# Side-chain recognition between a nanobody and a freshwater metagenome protein

The target is an unannotated protein from a freshwater metagenome, possibly a single domain of it: MATVRLRRGAQEDVAKADGSQLSAIANGLKKLQVSPDLRGEALGDNLAGYRKLVLGCRKLRIVYKYDPLEDLVIVIAIGRRRDEEVYKLALSRISDDSADSLGDI

The starting binder is a 113-residue nanobody (VHH): DVQLQASGGGSVQAGGSLRLSCVASQNLSSDTIVGWYRQVPGSQRERVALIFNGFTFYAGSVEGRFTISRDNAKNSIYLQMNNLKPEDSAVYYCRAEDRGAYWGQGTQVTVSS

Computed backbone of the complex, before any changes:
């Protein structure tokens, strides 16, 4: 099963989730442990190389990438699709972290 | 119904450590979302830490100082609290999500400067 890690911004997204959102997020993170390159949908444009998983509540998305060499999923953002919120969060976070990013922090 | 019994609170000086325990009356699956919350009088309960399926999450204010863990053989969830600060003073509650929310009774943590 793949290792799933959340960057600090995604951890903060979980911390803000209400109870129903948290249940959907927990189920989504569990799904990403199995065949994460076959789940969700590939993203394009400024998020090329990343994928999104639509959560069971349909309002939330997980934005992640999968490193097949390490069998590692890195979750960048969890948020709503509305007004492109989750994609804007992911973009701001990958430009901040891209040089440092394959681990903690 | 799941019963949760929290313990381990007490008084300690700043910089000290405490370990909270929460014993469940039944086995909980690893999928069950379990965690610790805290409340200062007059405020809403704050989520402090969560654990499910090996994932752990912490409030920013406690990251690096608190560690949540789980012992399935003992049906227990723990919160190791290190380098305690006066602002950590609160009533701490454990919570489990299993077809509804179940709360333990509170255990008071008091950190003096």
């Amino acid at each position: 099963m793949a290792t799933v890690r959340l960057r600090r911004g995604a951890q903060e997204d979980v911390a803000k989730a209400d109870g129903s959102q948290l249940s959907a997020i927990a189920n989504g993170l569990k799904k990403l442990q199995v065949s994460p390159d076959l789940r969700g949908e590939a993203l394009g444009d400024n998020l090329a190389g990343y994928r999104k998983l639509v959560l069971g509540c349909r309002k939330l998305r997980i934005v992640y990438k999968y490193d097949p060499l390490e069998d590692l999923v890195i979750v960048i953002a969890i948020g709503r699709r509305r007004d492109e919120e989750v994609y804007k969060l992911a973009l701001s976070r990958i430009s901040d972290d891209s040089a440092d990013s394959l681990g903690d922090i | 119904d799941v019963q949760l019994q929290a313990s381990g609170g007490g008084s300690v000086q700043a910089g000290g450590s405490l370990r909270l325990s929460c014993v469940a009356s039944q086995n909980l699956s690893s999928d069950t979302i379990v965690g610790w919350y805290r409340q200062v009088p007059g405020s809403q309960r704050e989520r402090v830490a969560l654990i499910f399926n090996g994932f752990t999450f912490y409030a920013g204010s406690v990251e690096g100082r608190f560690t949540i863990s789980r012992d399935n053989a003992k049906n227990s969830i723990y919160l190791q609290m290190n380098n305690l600060k006066p602002e950590d003073s609160a009533v701490y509650y454990c919570r489990a999500e299993d077809r509804g929310a179940y709360w333990g009774q509170g255990t008071q943590v008091t950190v003096s400067s």

Residues are numbered sequentially along each chain, without an antibody numbering scheme. Every structure shown here, and every gain or loss in binding, is a computational estimate and not a measurement.

The site is largely helical. The target's Val14, Leu22, Ala26 and Leu29 offer nonpolar surface on helices, joined by Val4 and Leu6 from a strand, with polar Lys30 and Gln33 alongside. In the starting binder's CDR1, Asp31 forms a salt bridge with target Lys30, and Ile33 rests on target Leu22 and Ala26. In CDR2, Leu50 meets target Leu22, Phe52 meets Ala26 and Leu29, Phe55 meets Val4, Leu29 and Gln33, and Phe57 meets Leu6 and Val14. The binder's framework Arg47 hydrogen-bonds to the target backbone at Val14, Ala15 and Ala17.

All substitutions are in the binder. Each mutant is made from, and compared with, the current lead, meaning the best design up to that point.

Mutant 1. All told, the p.Asp31Ser variant is predicted to bind the target more weakly than the starting design. Asp31 lies against target Lys30 and pairs with its positive charge. Serine is shorter and neutral, so it cannot make that salt bridge, and the mutant has no reliably modelled binding position. The missing charge pair is the likely cause. The starting design remains the current lead.

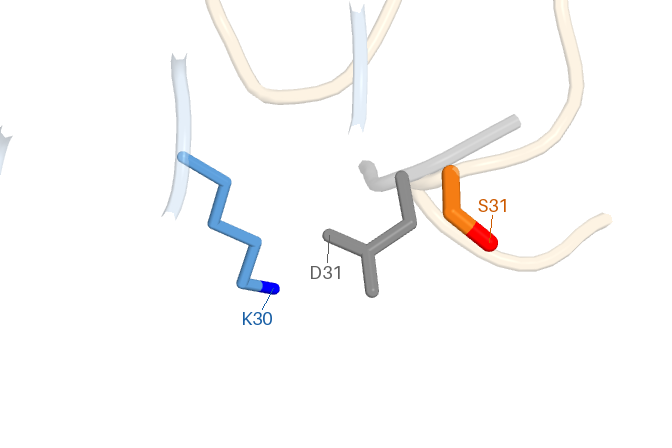
The p.Asp31Ser substitution beside target Lys30, with the old side chain in gray, the new one in orange and target residues in blue. Only one of the repeated predictions is pictured each time, with dashes for its possible hydrogen bonds; the discussion ignores those that don't recur across predictions.

Mutant 2. Assuming the binder acquires p.Gly54Gln + p.Phe55Trp, the complex is expected to be more stable. Trp55 keeps phenylalanine's contacts with target Val4, Leu29 and Gln33, reaches Lys30, and adds a hydrogen bond to the Val4 backbone. An indole suits such a spot, offering both a broad nonpolar face and an NH donor. Gln54 grazes target Val4 and Gln33, where glycine had no lasting contact, and binder Arg47 now also leans on target Leu22. Tryptophan makes the more visible change, but the two substitutions are not tested apart. Both are carried forward.

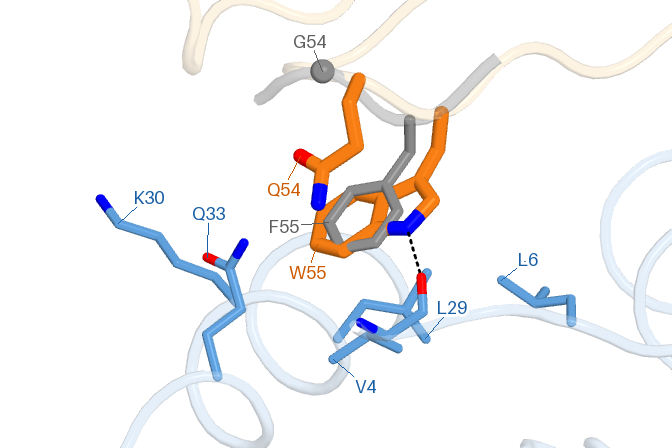
The p.Gly54Gln + p.Phe55Trp substitutions with target Val4, Leu6, Leu29, Lys30 and Gln33.

Mutant 3. Predicted binding strength for p.Trp55Tyr is far lower than for the current lead. Trp55 spans the target's Val4 strand and the helix bearing Leu29, whereas with tyrosine the binder cannot be placed with any certainty. The smaller ring probably covers less of this surface, and its hydroxyl may be poorly located, either to replace the backbone hydrogen bond or to sit among nonpolar groups. Trp55 stays.

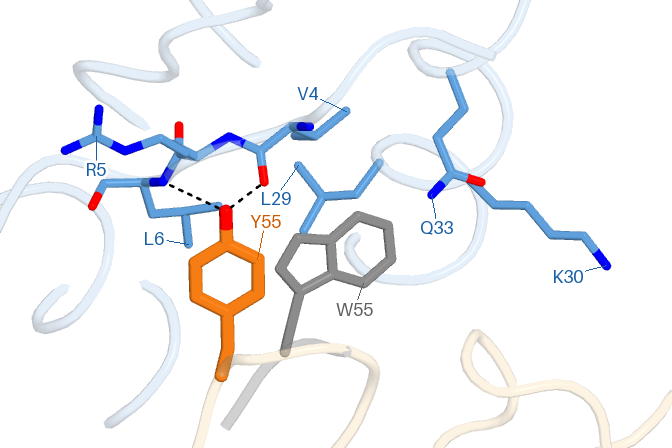
The p.Trp55Tyr substitution with target Val4, Arg5, Leu6, Leu29, Lys30 and Gln33.

Mutant 4. The p.Asp31Phe + p.Leu50Glu variant is computed to bind much more weakly, and it yields no dependable arrangement of the two proteins. Phenylalanine removes the charge that pairs with target Lys30, while glutamate puts a carboxylate where leucine met target Leu22. Burying a charge without a partner is generally costly. Either substitution could account for the loss, and neither is kept.

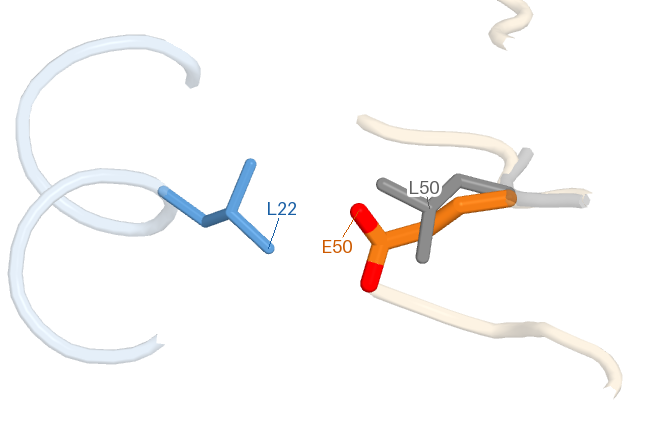
The p.Leu50Glu substitution near target Leu22, with the mutant overlaid on the current lead's binding position.

Mutant 5. With p.Leu50Pro + p.Phe52Asn, the complex is expected to be far less stable. In the current lead, Leu50 touches target Leu22 and Phe52 touches Ala26, but the mutant's contacts cannot be assigned reliably. Proline lacks a backbone NH and may distort the strand leading into CDR2, and asparagine brings a small polar amide to a nonpolar surface. Their separate effects are unknown, and the current lead stands.

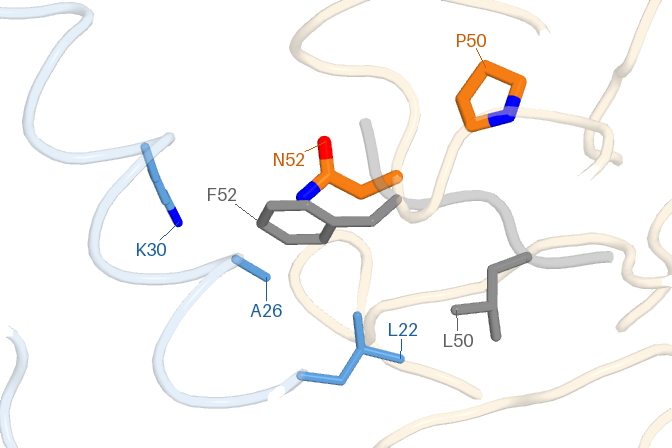
The p.Leu50Pro + p.Phe52Asn substitutions with target Leu22, Ala26 and Lys30.

Mutant 6. Binding strength for p.Phe52Met seems, by prediction, higher than for the current lead. Phenylalanine here touches only target Ala26, while methionine also reaches Leu22 and Ile25. A flexible, unbranched chain can plausibly follow the helix surface where a rigid ring cannot. The gain comes even though binder Asp31 no longer nestles against target Lys30 and binder Ile33 loses touch with Ala26. Met52 is carried forward.

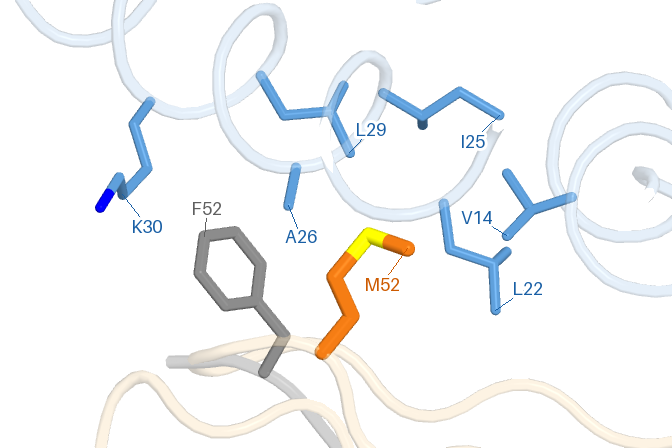
The p.Phe52Met substitution with target Val14, Leu22, Ile25, Ala26, Leu29 and Lys30.

Mutant 7. Overall, the p.Asn53Lys variant is predicted to bind far more weakly. Asn53, in CDR2, rests against target Lys30, and with lysine in its place no credible binding position emerges. Repulsion between two neighbouring positive charges is a reasonable inference, and the longer chain may also disturb the salt bridge from binder Asp31. The substitution is dropped.

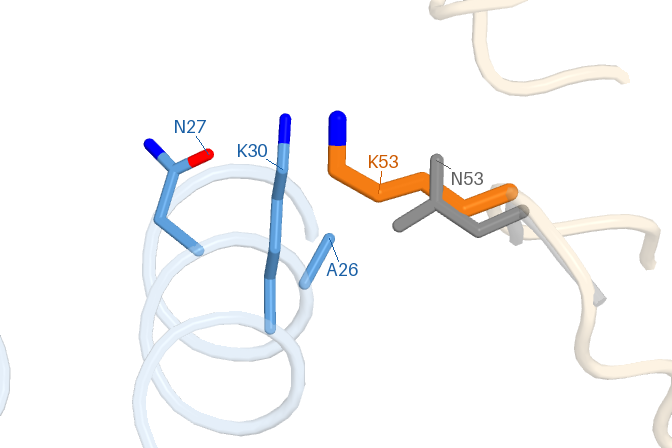
The p.Asn53Lys substitution with target Ala26, Asn27 and Lys30.

Mutant 8. If the binder takes on p.Ile33Trp, the modelled complex is much less stable. Ile33 makes a compact nonpolar contact with target Leu22, and the tryptophan mutant does not settle convincingly on the target. The indole is probably too bulky for the space between CDR1 and this helix. Ile33 is retained.

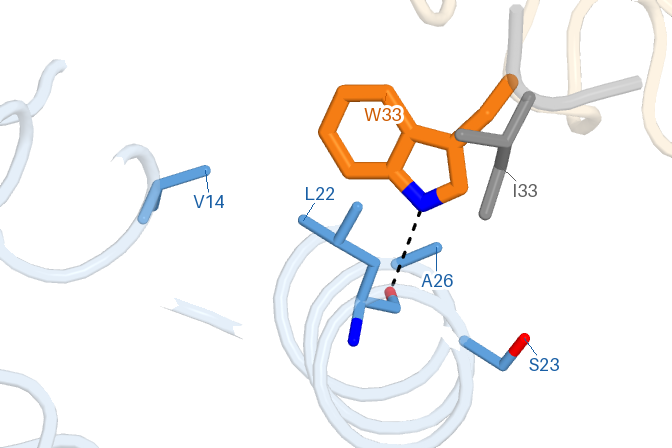
The p.Ile33Trp substitution with target Val14, Leu22, Ser23 and Ala26.

Mutant 9. Computed binding strength for p.Ile33Trp + p.Val34Met is far below that of the current lead. The contact of Ile33 with target Leu22 again gives way to an uncertain model. Val34 has no persistent contact with the target, and methionine there does not rescue the mutant. Since tryptophan alone gives a large loss, little can be said about methionine itself. Neither is adopted.

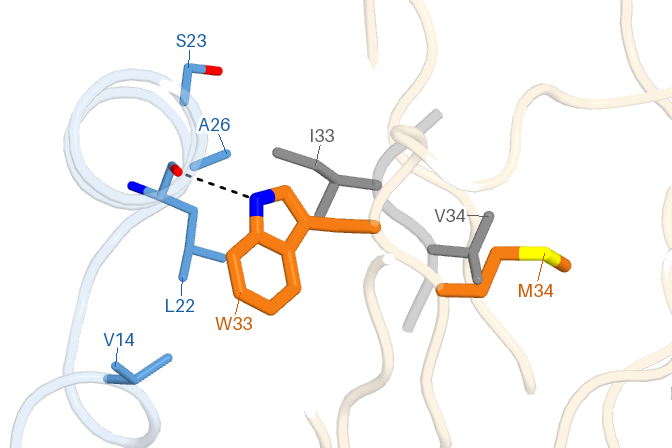
The p.Ile33Trp + p.Val34Met substitutions with target Val14, Leu22, Ser23 and Ala26.

Mutant 10. Taken together, p.Trp55Tyr + p.Phe57Tyr are predicted to weaken binding greatly. Trp55 holds the hydrogen bond to target Val4, and Phe57 lies on target Leu6, Gln11 and Val14. With two tyrosines, the placement of the binder is doubtful. A hydroxyl at 57 might be awkward against these mostly nonpolar neighbours, but Tyr55 alone produces a large loss, so Tyr57 cannot be judged. The current lead is unchanged.

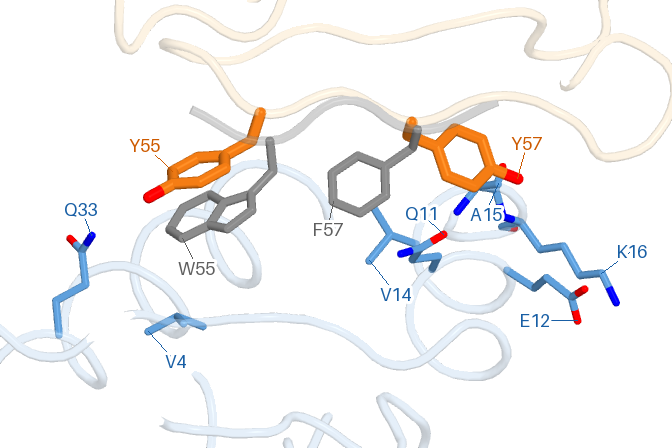
The p.Trp55Tyr + p.Phe57Tyr substitutions, overlaid on the current lead's binding position, with target residues including Val4, Gln11, Val14 and Gln33.

Mutant 11. Once the binder carries p.Thr32Asp + p.Asn53His, the complex is expected to be more stable. Position 32, in CDR1, makes no steady contact as either residue. His53 lies against target Lys30 as asparagine did, and Glu97 of the binder's CDR3 gains a contact with target Leu22. A mostly neutral imidazole may offer the lysine a broader surface, and aspartate may help through longer-range attraction. The contacts do not clearly explain the gain or show which substitution supplies it. Both are carried forward.

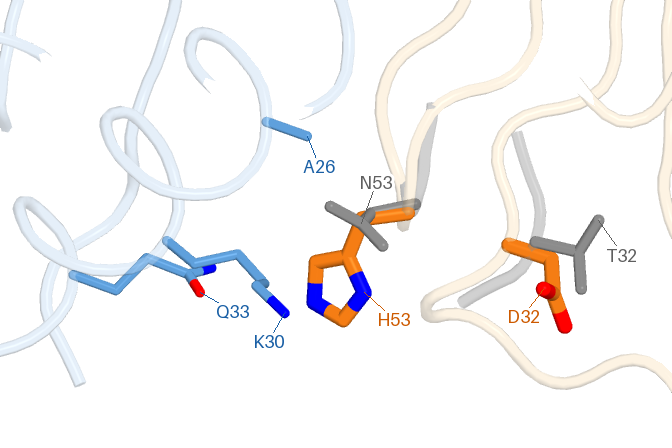
The p.Thr32Asp + p.Asn53His substitutions with target Ala26, Lys30 and Gln33.

Mutant 12. Predicted binding strength for the reversion p.Met52Phe is far lower than for the current lead. The ring keeps target Ala26 and picks up Leu29, but gives up the contacts that methionine makes with Leu22 and Ile25. The exchange has now been made in both directions with consistent results, suggesting that reach toward Leu22 and Ile25 matters more here than aromatic bulk. Met52 stays.

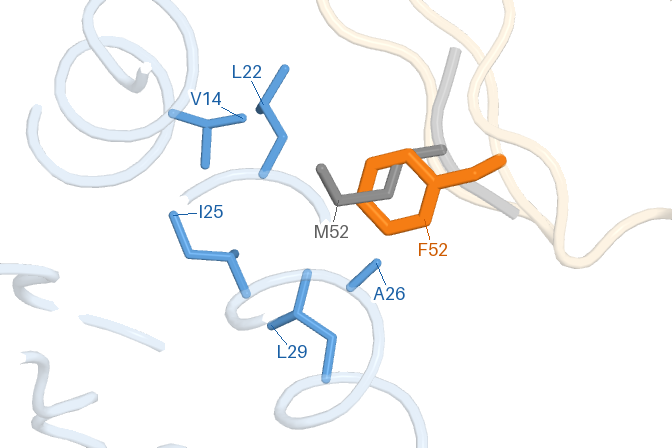
The p.Met52Phe substitution with target Val14, Leu22, Ile25, Ala26 and Leu29.

Mutant 13. On balance, the p.Ile33Trp + p.Gly100Asn variant is computed to bind much more weakly. Trp33 touches target Leu22, Ser23 and Ala26, just as Ile33 does in the current lead, while position 100 in CDR3 has no lasting contact before or after. However, binder Met52 loses its hold on target Leu22 and Ile25. This suggests how tryptophan could do harm, by crowding a neighbour off the helix, although an effect of Asn100 is not excluded. Both substitutions are discarded.

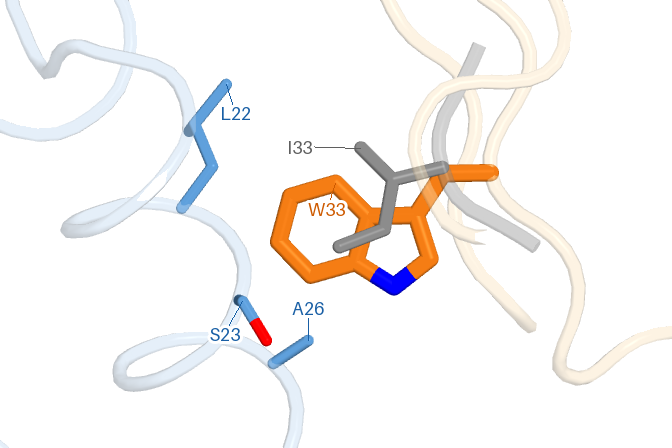
The p.Ile33Trp substitution with target Leu22, Ser23 and Ala26.

Mutant 14. Assuming the binder acquires p.Ile33Trp + p.Trp55Tyr, the complex is predicted to be far less stable. The pair replaces both the isoleucine on the Leu22 helix and the tryptophan bonded to the target's Val4 backbone, and no trustworthy binding position results. Each is unfavorable alone, and added bulk at one site evidently does not offset lost coverage at the other. The current lead is kept.

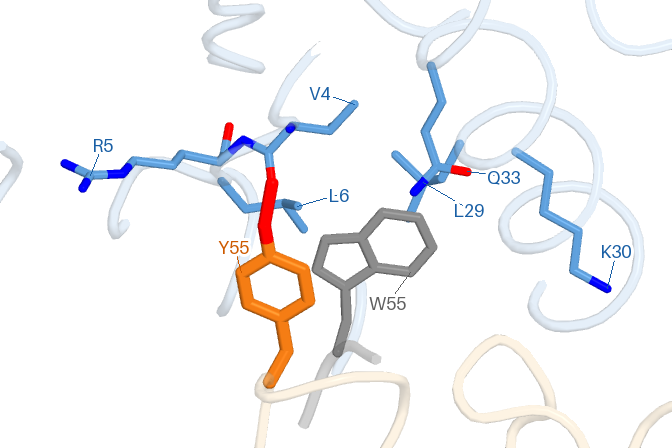
The p.Trp55Tyr substitution with target Val4, Arg5, Leu6, Leu29, Lys30 and Gln33.

Mutant 15. Binding strength for p.Met52Phe + p.Trp55Tyr appears far lower in the prediction than for the current lead. Met52 covers target Leu22, Ile25 and Ala26, and Trp55 continues across Leu29, Lys30 and Gln33 to Val4 and Leu6. The mutant's own contacts are unresolved, but its loss agrees with the effect of each substitution alone. Neither is retained.

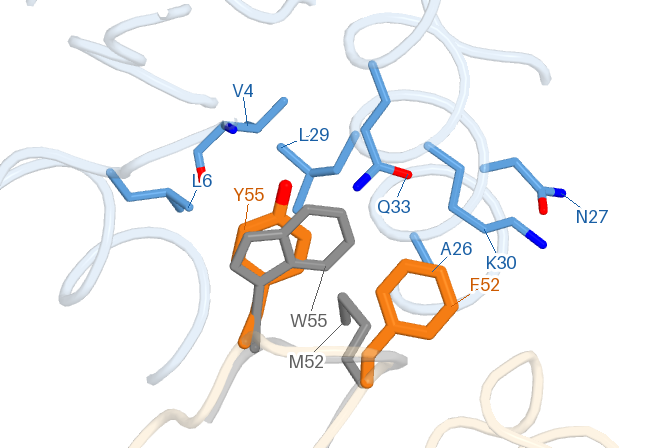
The p.Met52Phe + p.Trp55Tyr substitutions, overlaid on the current lead's binding position, with target residues including Val4, Leu6, Ala26 and Leu29.

Mutant 16. All told, the p.Leu50Lys variant is predicted to bind far more weakly. The leucine-to-leucine contact with target Leu22 is replaced by a model too uncertain to interpret. Lysine brings a charge to a nonpolar spot, close to the binder's own positive Arg47. Together with the glutamate and proline mutants, which each carried a second substitution, this points to a need for an ordinary hydrophobic side chain. Leu50 stays.

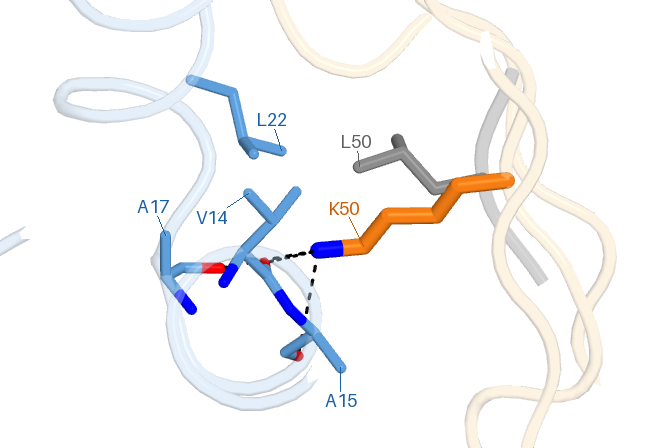
The p.Leu50Lys substitution with target Val14, Ala15, Ala17 and Leu22.

The best design overall is mutant 11, which carries p.Thr32Asp + p.Phe52Met + p.Asn53His + p.Gly54Gln + p.Phe55Trp. It is predicted to bind far better than the starting design, and its interface is modelled with confidence.

Its sequence is: DVQLQASGGGSVQAGGSLRLSCVASQNLSSDDIVGWYRQVPGSQRERVALIMHQWTFYAGSVEGRFTISRDNAKNSIYLQMNNLKPEDSAVYYCRAEDRGAYWGQGTQVTVSS

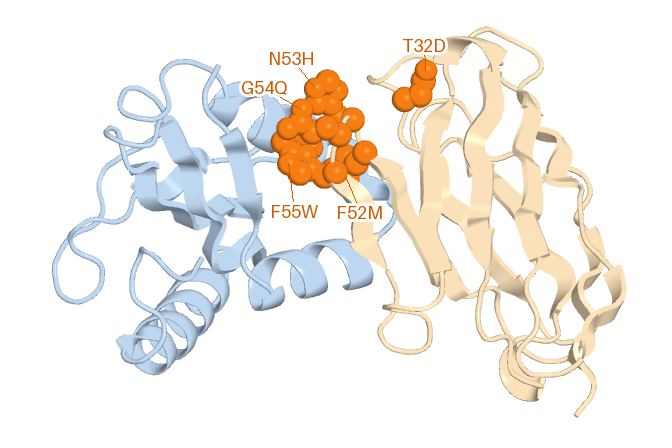
The whole final complex, with the target in pale blue, the binder in pale orange and the side chains that differ from the start as orange spheres.

For this target, the predictions favor a closely fitted nonpolar surface built mainly from CDR2. Binder position 55 is best served by tryptophan, which covers target Val4, Leu6 and Leu29 and hydrogen-bonds to the Val4 backbone. Position 52 favors flexible methionine along target Leu22, Ile25 and Ala26. Medium-sized aliphatic residues, Ile33 and Leu50, suit the area around target Leu22, and Phe57 extends the surface over target Leu6, Gln11, Val14 and Ala15.

Around this core, the predictions favor an acidic residue at binder position 31 to pair with target Lys30, and they accommodate histidine at 53 beside it, a residue tested only together with Asp32. In the final model, binder Gln54 hydrogen-bonds to target Gln33, Arg47 holds the target backbone at Val14, Ala15 and Ala17, Glu63 forms a salt bridge with target Arg8, and Glu97 touches target Leu22, though none of these contributions is tested alone. The changes that the predictions advise against are tyrosine at 55, a return to phenylalanine at 52, tryptophan at 33, a charge at 50, lysine at 53 and loss of the negative charge at 31.